Engineer: A lysine stands beside a phenylalanine in a loop of our target, a dinitrogenase iron-molybdenum cofactor biosynthesis protein from Desulfurobacteriaceae.

The target sequence is MKVAVPILDTEVQGKKLVNAHFGKSNYFAIVDIATEKLEVVKNPGLHLERGRGMLIADMFSEKNVKAVLVKEMGPGSFDKIRNILGIKVYLIPPQVKFLDDAIKKFKKGELEELLEPNEDRH

The starting 64-residue minibinder is VSEQLKQFGRDSMRSDPEFARKYRVVAKRKLGRMTVSSPEAREEAYYQIAAEHALEEWEKANAQ

Predicted starting complex, target first:
């Protein structure tokens, strides 16, 4: 099972940080939960002013992503990811800063599923 | 890069009470020594300073 998380460009001693913003994130970490193998991929939608969610969702589908962990997700991205492609979206608590900690909470079932977008409409 | 740090600081200060408690004082003291062009620039610098200090502290905490 593969999980996607938006990450910052900045790291702390090689540890990746969760990006609070989804659609504008330069990179996503794609983590295989079973092997803990990590792939860092560039956001395919960065060249667009709007409509990034479709390109991001297509990339997640091609990489067999089954869940996305975010601090927030807007209505356009949520529609493409959750409603069209059926990729589940989970909420990362504000105090969780590191990618590894977000993945640990997901594996323990401690993240709530996001059932509606939680970012202002574009 | 500085835009991501400002955003990280802003989001953390507003959404994470422990982050705010730890880094508010340091950011305010450093900002108080600076000349900034506007209230908006001051607020953005405040968030960036908070983020930078947090990252520095975390770097030191993870060094062996």
């Amino acid at each position: 099972m593969k999980v996607a998380v938006p990450i910052l460009d900045t790291e702390v001693q090689g540890k990746k940080l969760v990006n609070a913003h989804f659609g504008k994130s330069n990179y996503f970490a794609i983590v295989d939960i079973a092997t803990e193998k990590l792939e860092v991929v560039k956001n395919p939608g960065l060249h667009l002013e709007r409509g990034r969610g479709m390109l991001i969702a297509d990339m997640f589908s091609e990489k067999n992503v089954k869940a996305v962990l975010v601090k927030e997700m807007g209505p356009g991205s949520f529609d493409k990811i959750r409603n069209i492609l059926g990729i589940k979206v989970y909420l990362i608590p504000p105090q969780v800063k590191f990618l590894d900690d977000a993945i640990k909470k997901f594996k323990k079932g401690e993240l709530e599923e996001l059932l509606e977008p939680n970012e202002d409409r574009h | 890069v500085s835009e991501q740090l400002k955003q990280f600081g802003r989001d953390s200060m507003r959404s994470d009470p422990e982050f705010a408690r730890k880094y508010r004082v340091v950011a305010k003291r450093k900002l108080g020594r600076m000349t900034v062009s506007s209230p908006e620039a001051r607020e953005e610098a405040y968030y960036q300073i908070a983020a930078e200090h947090a990252l520095e502290e975390w770097e030191k905490a993870n060094a062996q």

How do they meet?

Analyst: That lysine, target K97, forms a salt bridge with binder D16 and a hydrogen bond with binder S12, and touches binder F8 and W58. The binder's first helix also lies along target L8, D9, A20 and H21, while its third reaches target V12, Q13 and F98. All structures and binding effects here are computed, with no experimental test behind them.

Engineer: Is the binder mutant Q4->E/L55->F favourable for binding?

Analyst: No, it is predicted to be unfavourable. Binder Q4, in helix 1, rests against target L8 and hydrogen-bonds to the target D9 backbone, while binder L55, in helix 3, grazes target V12. The mutant has no reliable placement, so its contacts cannot explain the loss.

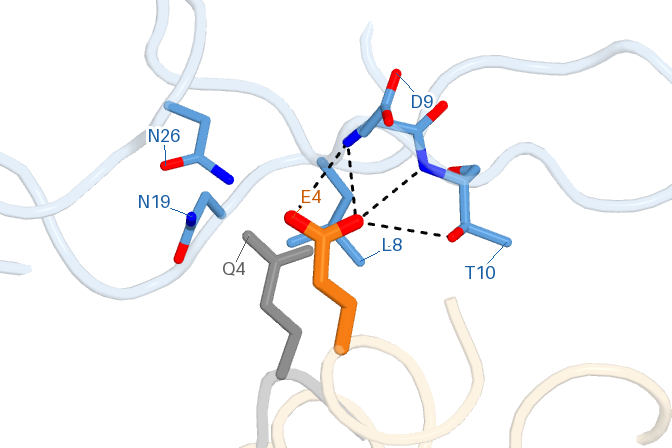
Q4->E near target L8, D9 and T10, with the old side chain gray, the new one orange and target residues blue. Throughout, dashed lines are the polar contacts of just the one model drawn; the text goes by what most predictions agree on, which may be fewer bonds.

Engineer: What is the expected effect of Q4->R/D16->T?

Analyst: It is expected to diminish binding greatly. Threonine cannot keep the salt bridge from the binder's loop to target K97, and arginine puts a longer side chain beside target L8 and D9. Either could matter, but the new arrangement is uncertain.

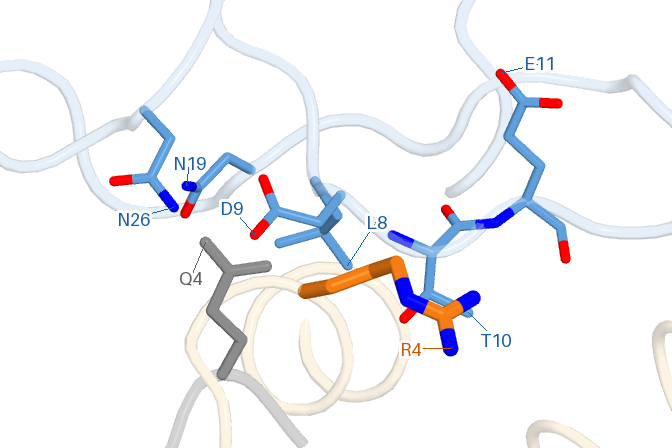
Q4->R overlaid on the parent's pose, near target L8, D9, T10 and E11.

Engineer: Is Q7->S/W58->I likely to hurt the interaction?

Analyst: Yes, it is predicted to hurt. Binder Q7 touches target H21, and binder W58 spans target V12, K97 and F98. Both replacements are smaller and may give up contact, though no dependable pose confirms that.

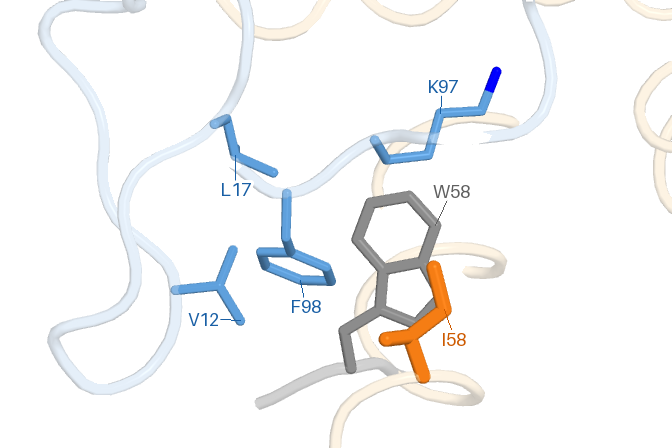
W58->I beside target V12, L17, K97 and F98.

Engineer: With F19->L/A63->Y, is binding increased, decreased or unchanged?

Analyst: Sharply decreased, in the prediction. Binder F19 in helix 2 only brushes target K97, as binder A63 in helix 3 does target Q13. Such faint contacts don't explain the drop, and the mutant's position is unresolved.

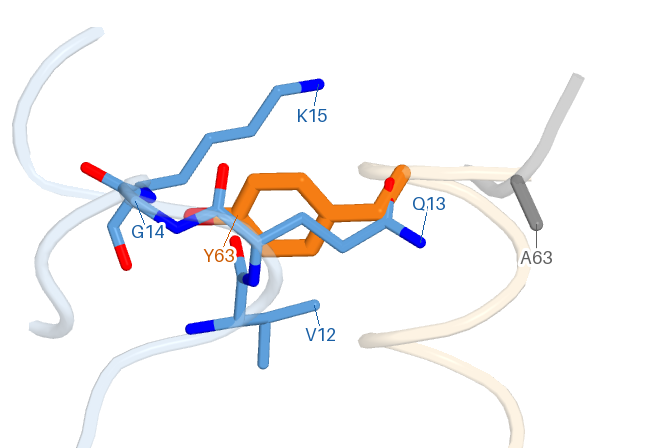
A63->Y overlaid on the parent's pose, near target V12, Q13, G14 and K15.

Engineer: True or false: Q4->E/S12->V costs some binding.

Analyst: True, much of the predicted binding is lost. Valine lacks the hydroxyl that lets binder S12 hydrogen-bond to target K97, and glutamate brings negative charge toward target D9. Without a trustworthy pose, both remain possible causes.

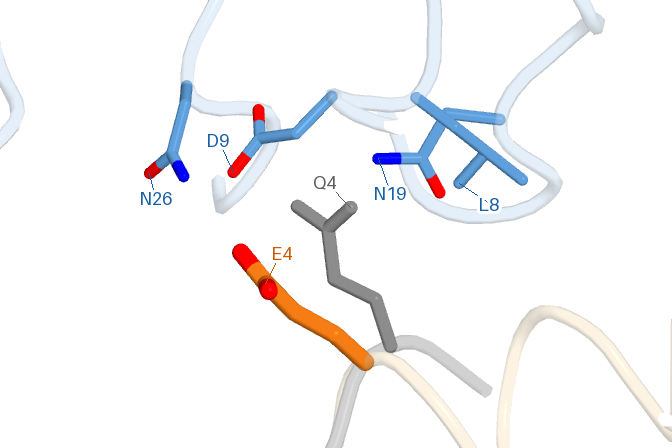
Q4->E overlaid on the parent's pose, near target L8, D9, N19 and N26.

Engineer: Does H53->F/W58->S hold the target more firmly than the parent sequence, still our starting design?

Analyst: Yes, far more firmly as modelled, and it becomes the parent sequence. In helix 3, serine gives up tryptophan's contacts with target V12 and K97, keeps target F98 and hydrogen-bonds to target D101. The binder shifts, settling its S12 and F19 against target K97 and its A54 against target F98. Removing the bulky ring may allow that fit. Binder position 53 has no lasting contact before or after, but its edit could contribute indirectly.

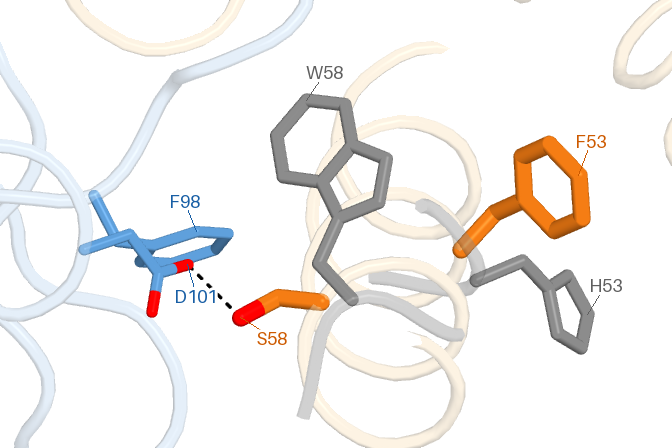
W58->S and H53->F with target F98 and D101, the old binder overlaid on the new pose.

Engineer: On that parent sequence, is Q4->E/E59->K favourable?

Analyst: No, it is predicted to be strongly unfavourable. Binder E4 adds hydrogen bonds to target T10 but sits near the like charge of target D9, and binder F8 loses target L8. Binder K59 merely skims target Q13. Repulsion and lost packing may outweigh the added bonds.

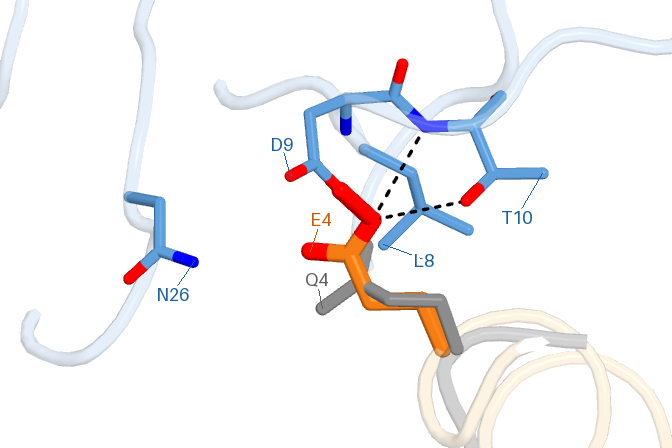
Q4->E beside target L8, D9, T10 and N26.

Engineer: What effect should I expect from V1->L/S15->L?

Analyst: It is expected to diminish binding. The backbone hydrogen bond from binder position 1 to target T10 disappears. Binder L15 reaches target K71 and binder R14 pairs with target E72, but binder D16 loses target Q95 and binder N62 loses target K104. The new contacts apparently fail to repay the old.

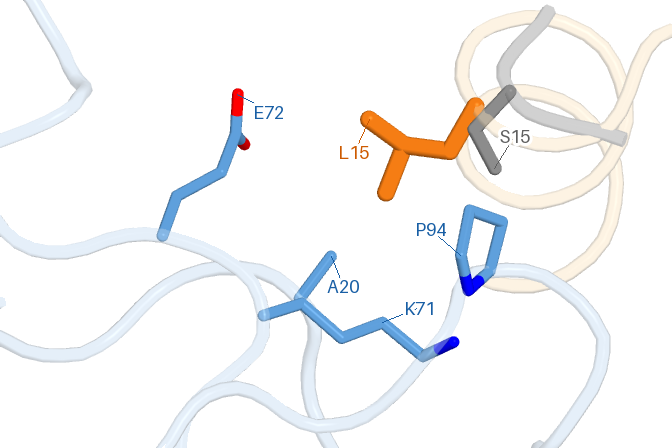
S15->L among target A20, K71, E72 and P94.

Engineer: Is Q4->E/R29->E likely to harm the interaction?

Analyst: No, predicted binding stays about the same, so the parent sequence is kept. Binder E4 again hydrogen-bonds to target T10, while binder position 29, in helix 2, has no steady partner on the target. The extra bonds bring no evident net gain here.

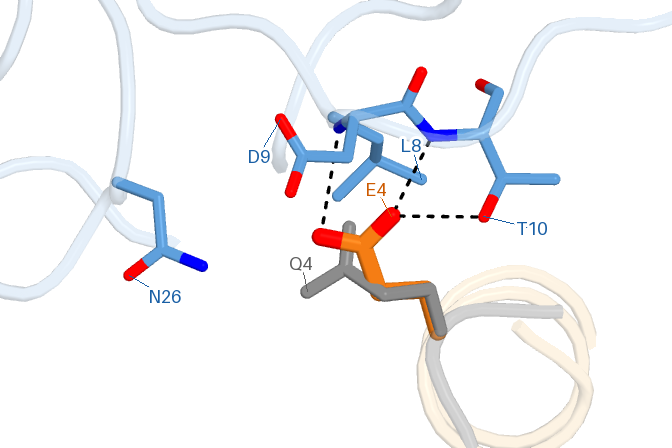
Q4->E with target L8, D9, T10 and N26.

Engineer: How would you classify binding after Y23->F/R33->A?

Analyst: Essentially unchanged in the prediction, and neither edit is carried forward. Both are in helix 2, without sustained target contact. Binder D11 gains contact with target H21, and binder A51 with target V12, to no apparent benefit.

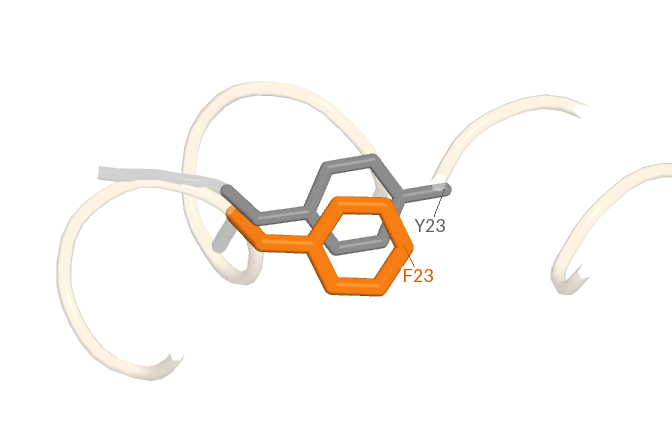
Y23->F, with no target residue close enough to draw.

Engineer: True or false: Q4->D/N62->E sacrifices binding.

Analyst: True, some computed binding is lost. In helix 3, binder N62 hydrogen-bonds to target D101 and K104; glutamate forms a salt bridge with the lysine but sits close to the aspartate. Binder D4 likewise bonds to target T10 while approaching the charge of target D9, and binder F8 loses target L8. Placing acids near acids plausibly contributes.

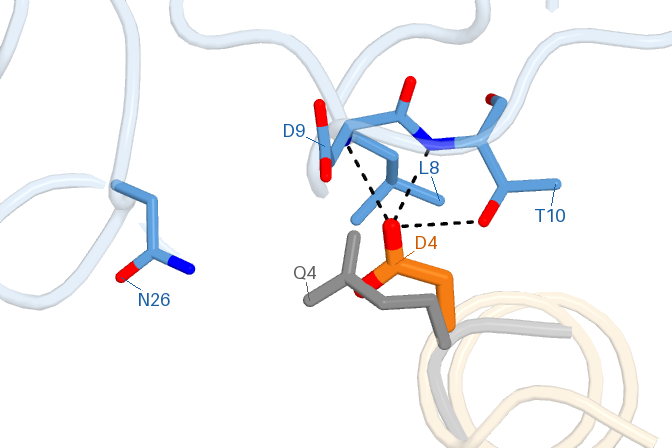
Q4->D beside target L8, D9, T10 and N26.

Engineer: Does F8->Y/A51->S bind more firmly than the parent sequence?

Analyst: No, far less firmly, as modelled. Binder F8 nestles among target L8, L17 and K97. Tyrosine keeps the leucines but loses the lysine, in a different pose, while serine loses alanine's light touch on target V12 and F98. Each edit adds a hydroxyl to largely nonpolar surroundings, which may be the cost.

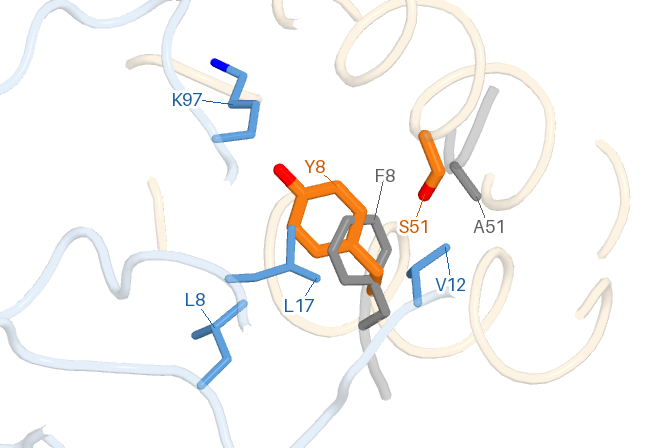
F8->Y and A51->S with target L8, V12, L17 and K97, the old binder overlaid on the new pose.

Engineer: Would P39->A/A51->L be a favourable change?

Analyst: No, it is predicted to be very unfavourable. Binder P39, in helix 3, has no stable target contact but might shape the fold. Leucine at binder position 51 might crowd target V12. Both ideas are tentative, since the mutant cannot be placed reliably.

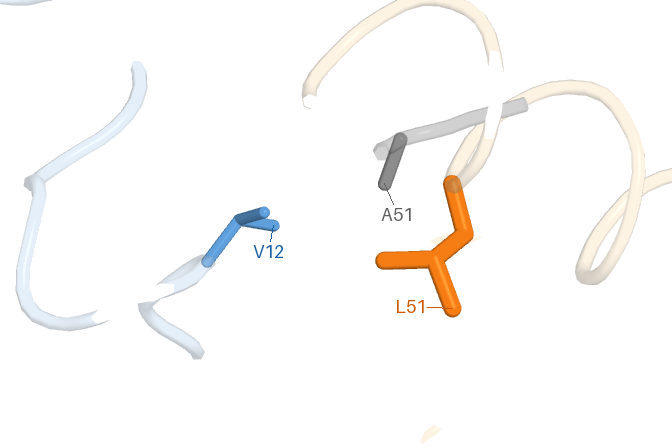
A51->L beside target V12.

Engineer: What is L5->H/D16->I expected to do?

Analyst: It is expected to weaken binding greatly. Binder L5 leans on target T10, while binder D16 touches target P94 and Q95 and pairs with target K97. No clear pose emerges, but isoleucine cannot supply that charge pair. This echoes D16->T, although neither mutant isolates the position.

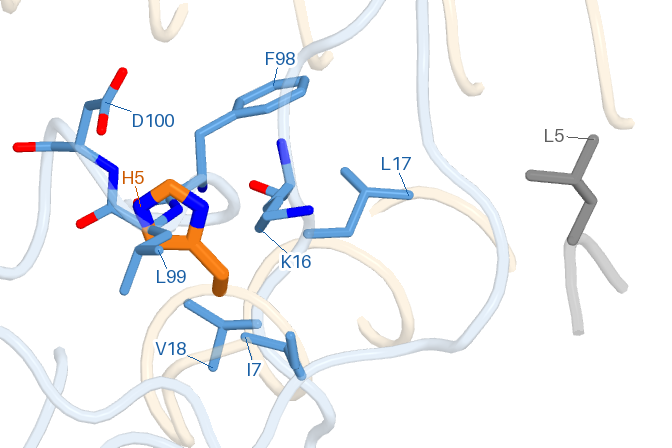
L5->H overlaid on the parent's pose, near target I7, L17, F98 and L99.

Engineer: Is Q4->E/V36->F likely to hurt?

Analyst: No, it is predicted to help, and this mutant becomes the parent sequence. Binder E4 keeps glutamine's contacts with target L8 and D9, and now lies against target T10, hydrogen-bonding to its backbone and side chain. Binder position 36, in a loop, makes no persistent contact either way. Since Q4->E also appears in neutral and losing mutants, the gain belongs to the pair.

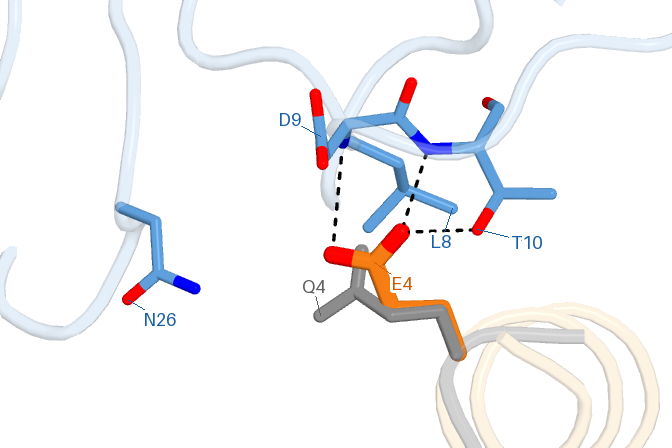
Q4->E near target L8, D9, T10 and N26.

Engineer: From there, does E4->H/L55->D leave binding increased, decreased or unchanged?

Analyst: Greatly decreased, by prediction. Histidine bonds to target D9 but loses the whole grip on target T10. Binder L55 covers target V12, Q13, K15 and F98, and aspartate gives up the valine. Binder D55 and E59 both gain salt bridges to target K15, which seemingly cannot replace the lost hydrogen bonds and nonpolar contact.

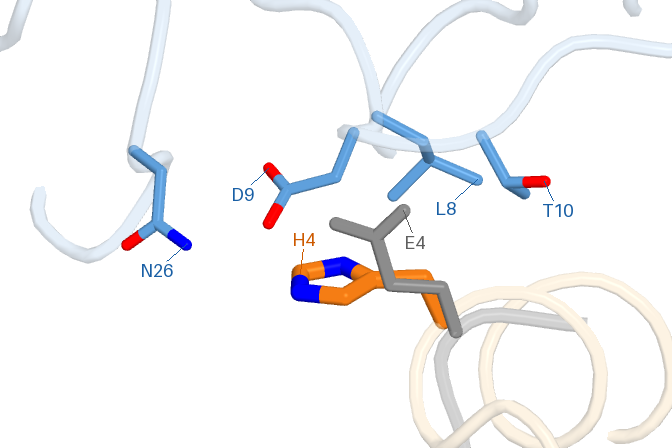
E4->H beside target L8, D9, T10 and N26.

Engineer: True or false: R14->K/E52->N gives up some binding.

Analyst: True, modelled binding falls. Binder position 14, in helix 1, has no regular target contact with either side chain. Binder E52 grazes target V12, and asparagine also brushes target Q13. These contacts leave the loss unexplained.

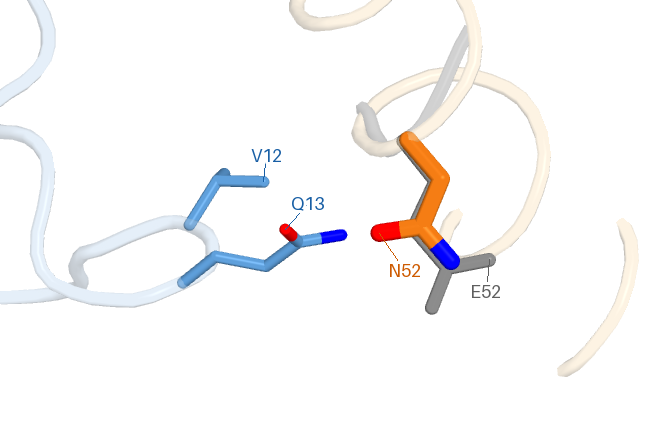
E52->N near target V12 and Q13.

Engineer: Is the target held more firmly with R14->K/A51->L?

Analyst: No, much less firmly in the prediction. Binder K14 stays out of steady contact. Leucine touches target V12 as alanine does, but binder E4 loses its packing against target T10 and nears the charge of target D9. The larger side chain may nudge the binder out of position.

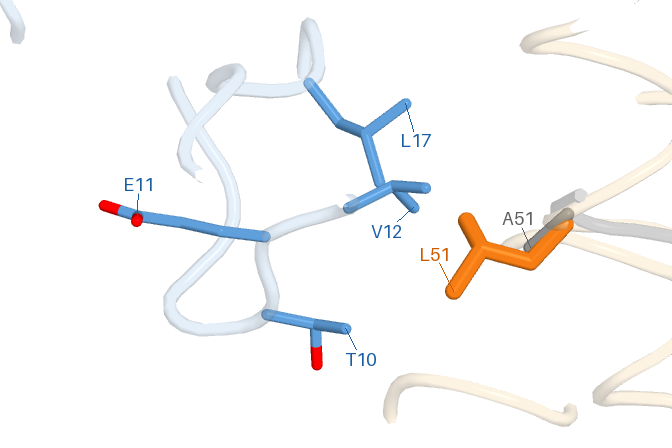
A51->L among target T10, E11, V12 and L17.

Engineer: Is S12->T/R14->K favourable?

Analyst: No, it is predicted to be unfavourable. Threonine rests against target K97 just as serine does, and binder K14 finds no lasting partner, so the contacts offer no explanation. Every mutant with R14->K fares worse, but that edit never appears alone.

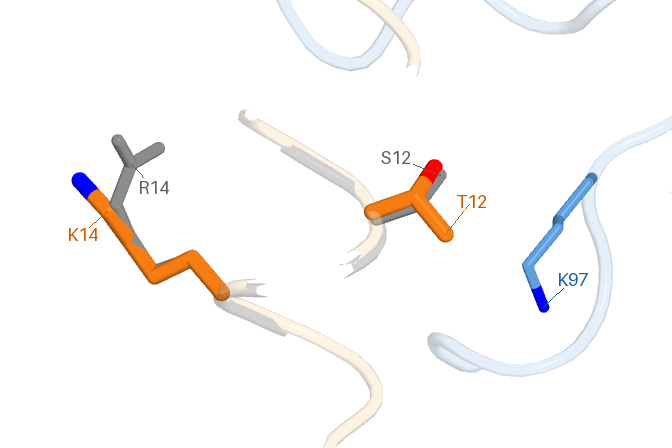
S12->T and R14->K with target K97.

Engineer: Which design comes out best overall?

Analyst: The one carrying Q4->E/V36->F/H53->F/W58->S. It is predicted to bind far better than the start, with a confidently modelled interface.

Its sequence is VSEELKQFGRDSMRSDPEFARKYRVVAKRKLGRMTFSSPEAREEAYYQIAAEFALEESEKANAQ

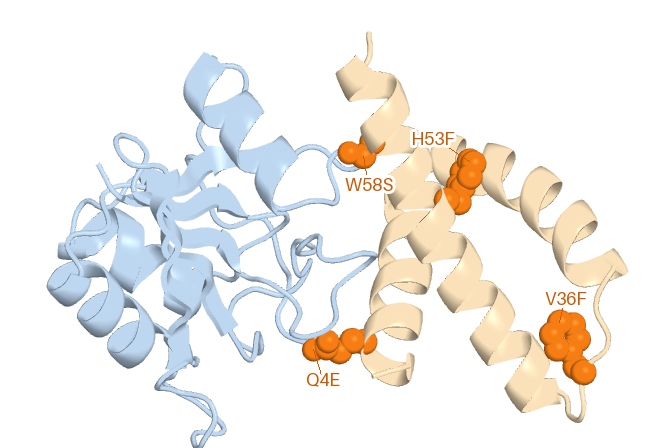
The whole final complex, with the target pale blue, the binder pale orange and side chains that differ from the start as orange spheres.

Engineer: What does this target want from a binder?

Analyst: Along helix 1, the predictions favor a hydrogen-bonding side chain at position 4, with glutamate able to engage target T10 provided its charge stays clear of target D9. They favor phenylalanine at binder position 8, against target L8, L17 and K97. That lysine is further enclosed by the binder's small S12, acidic D16 and aromatic F19.

Along helix 3, they favor alanines at binder positions 51 and 54 and leucine at 55, covering target V12 and F98, with the binder's neutral, polar S58 and N62 bonding to target D101. Binder F36 and F53 accompany the gains without steady target contact, so their roles remain open.

The predictions argue against removing the acid at binder position 16, enlarging 51, making 8 or 55 more polar, or placing an acid beside target D101. Because every mutant pairs its edits, each of these preferences is an inference.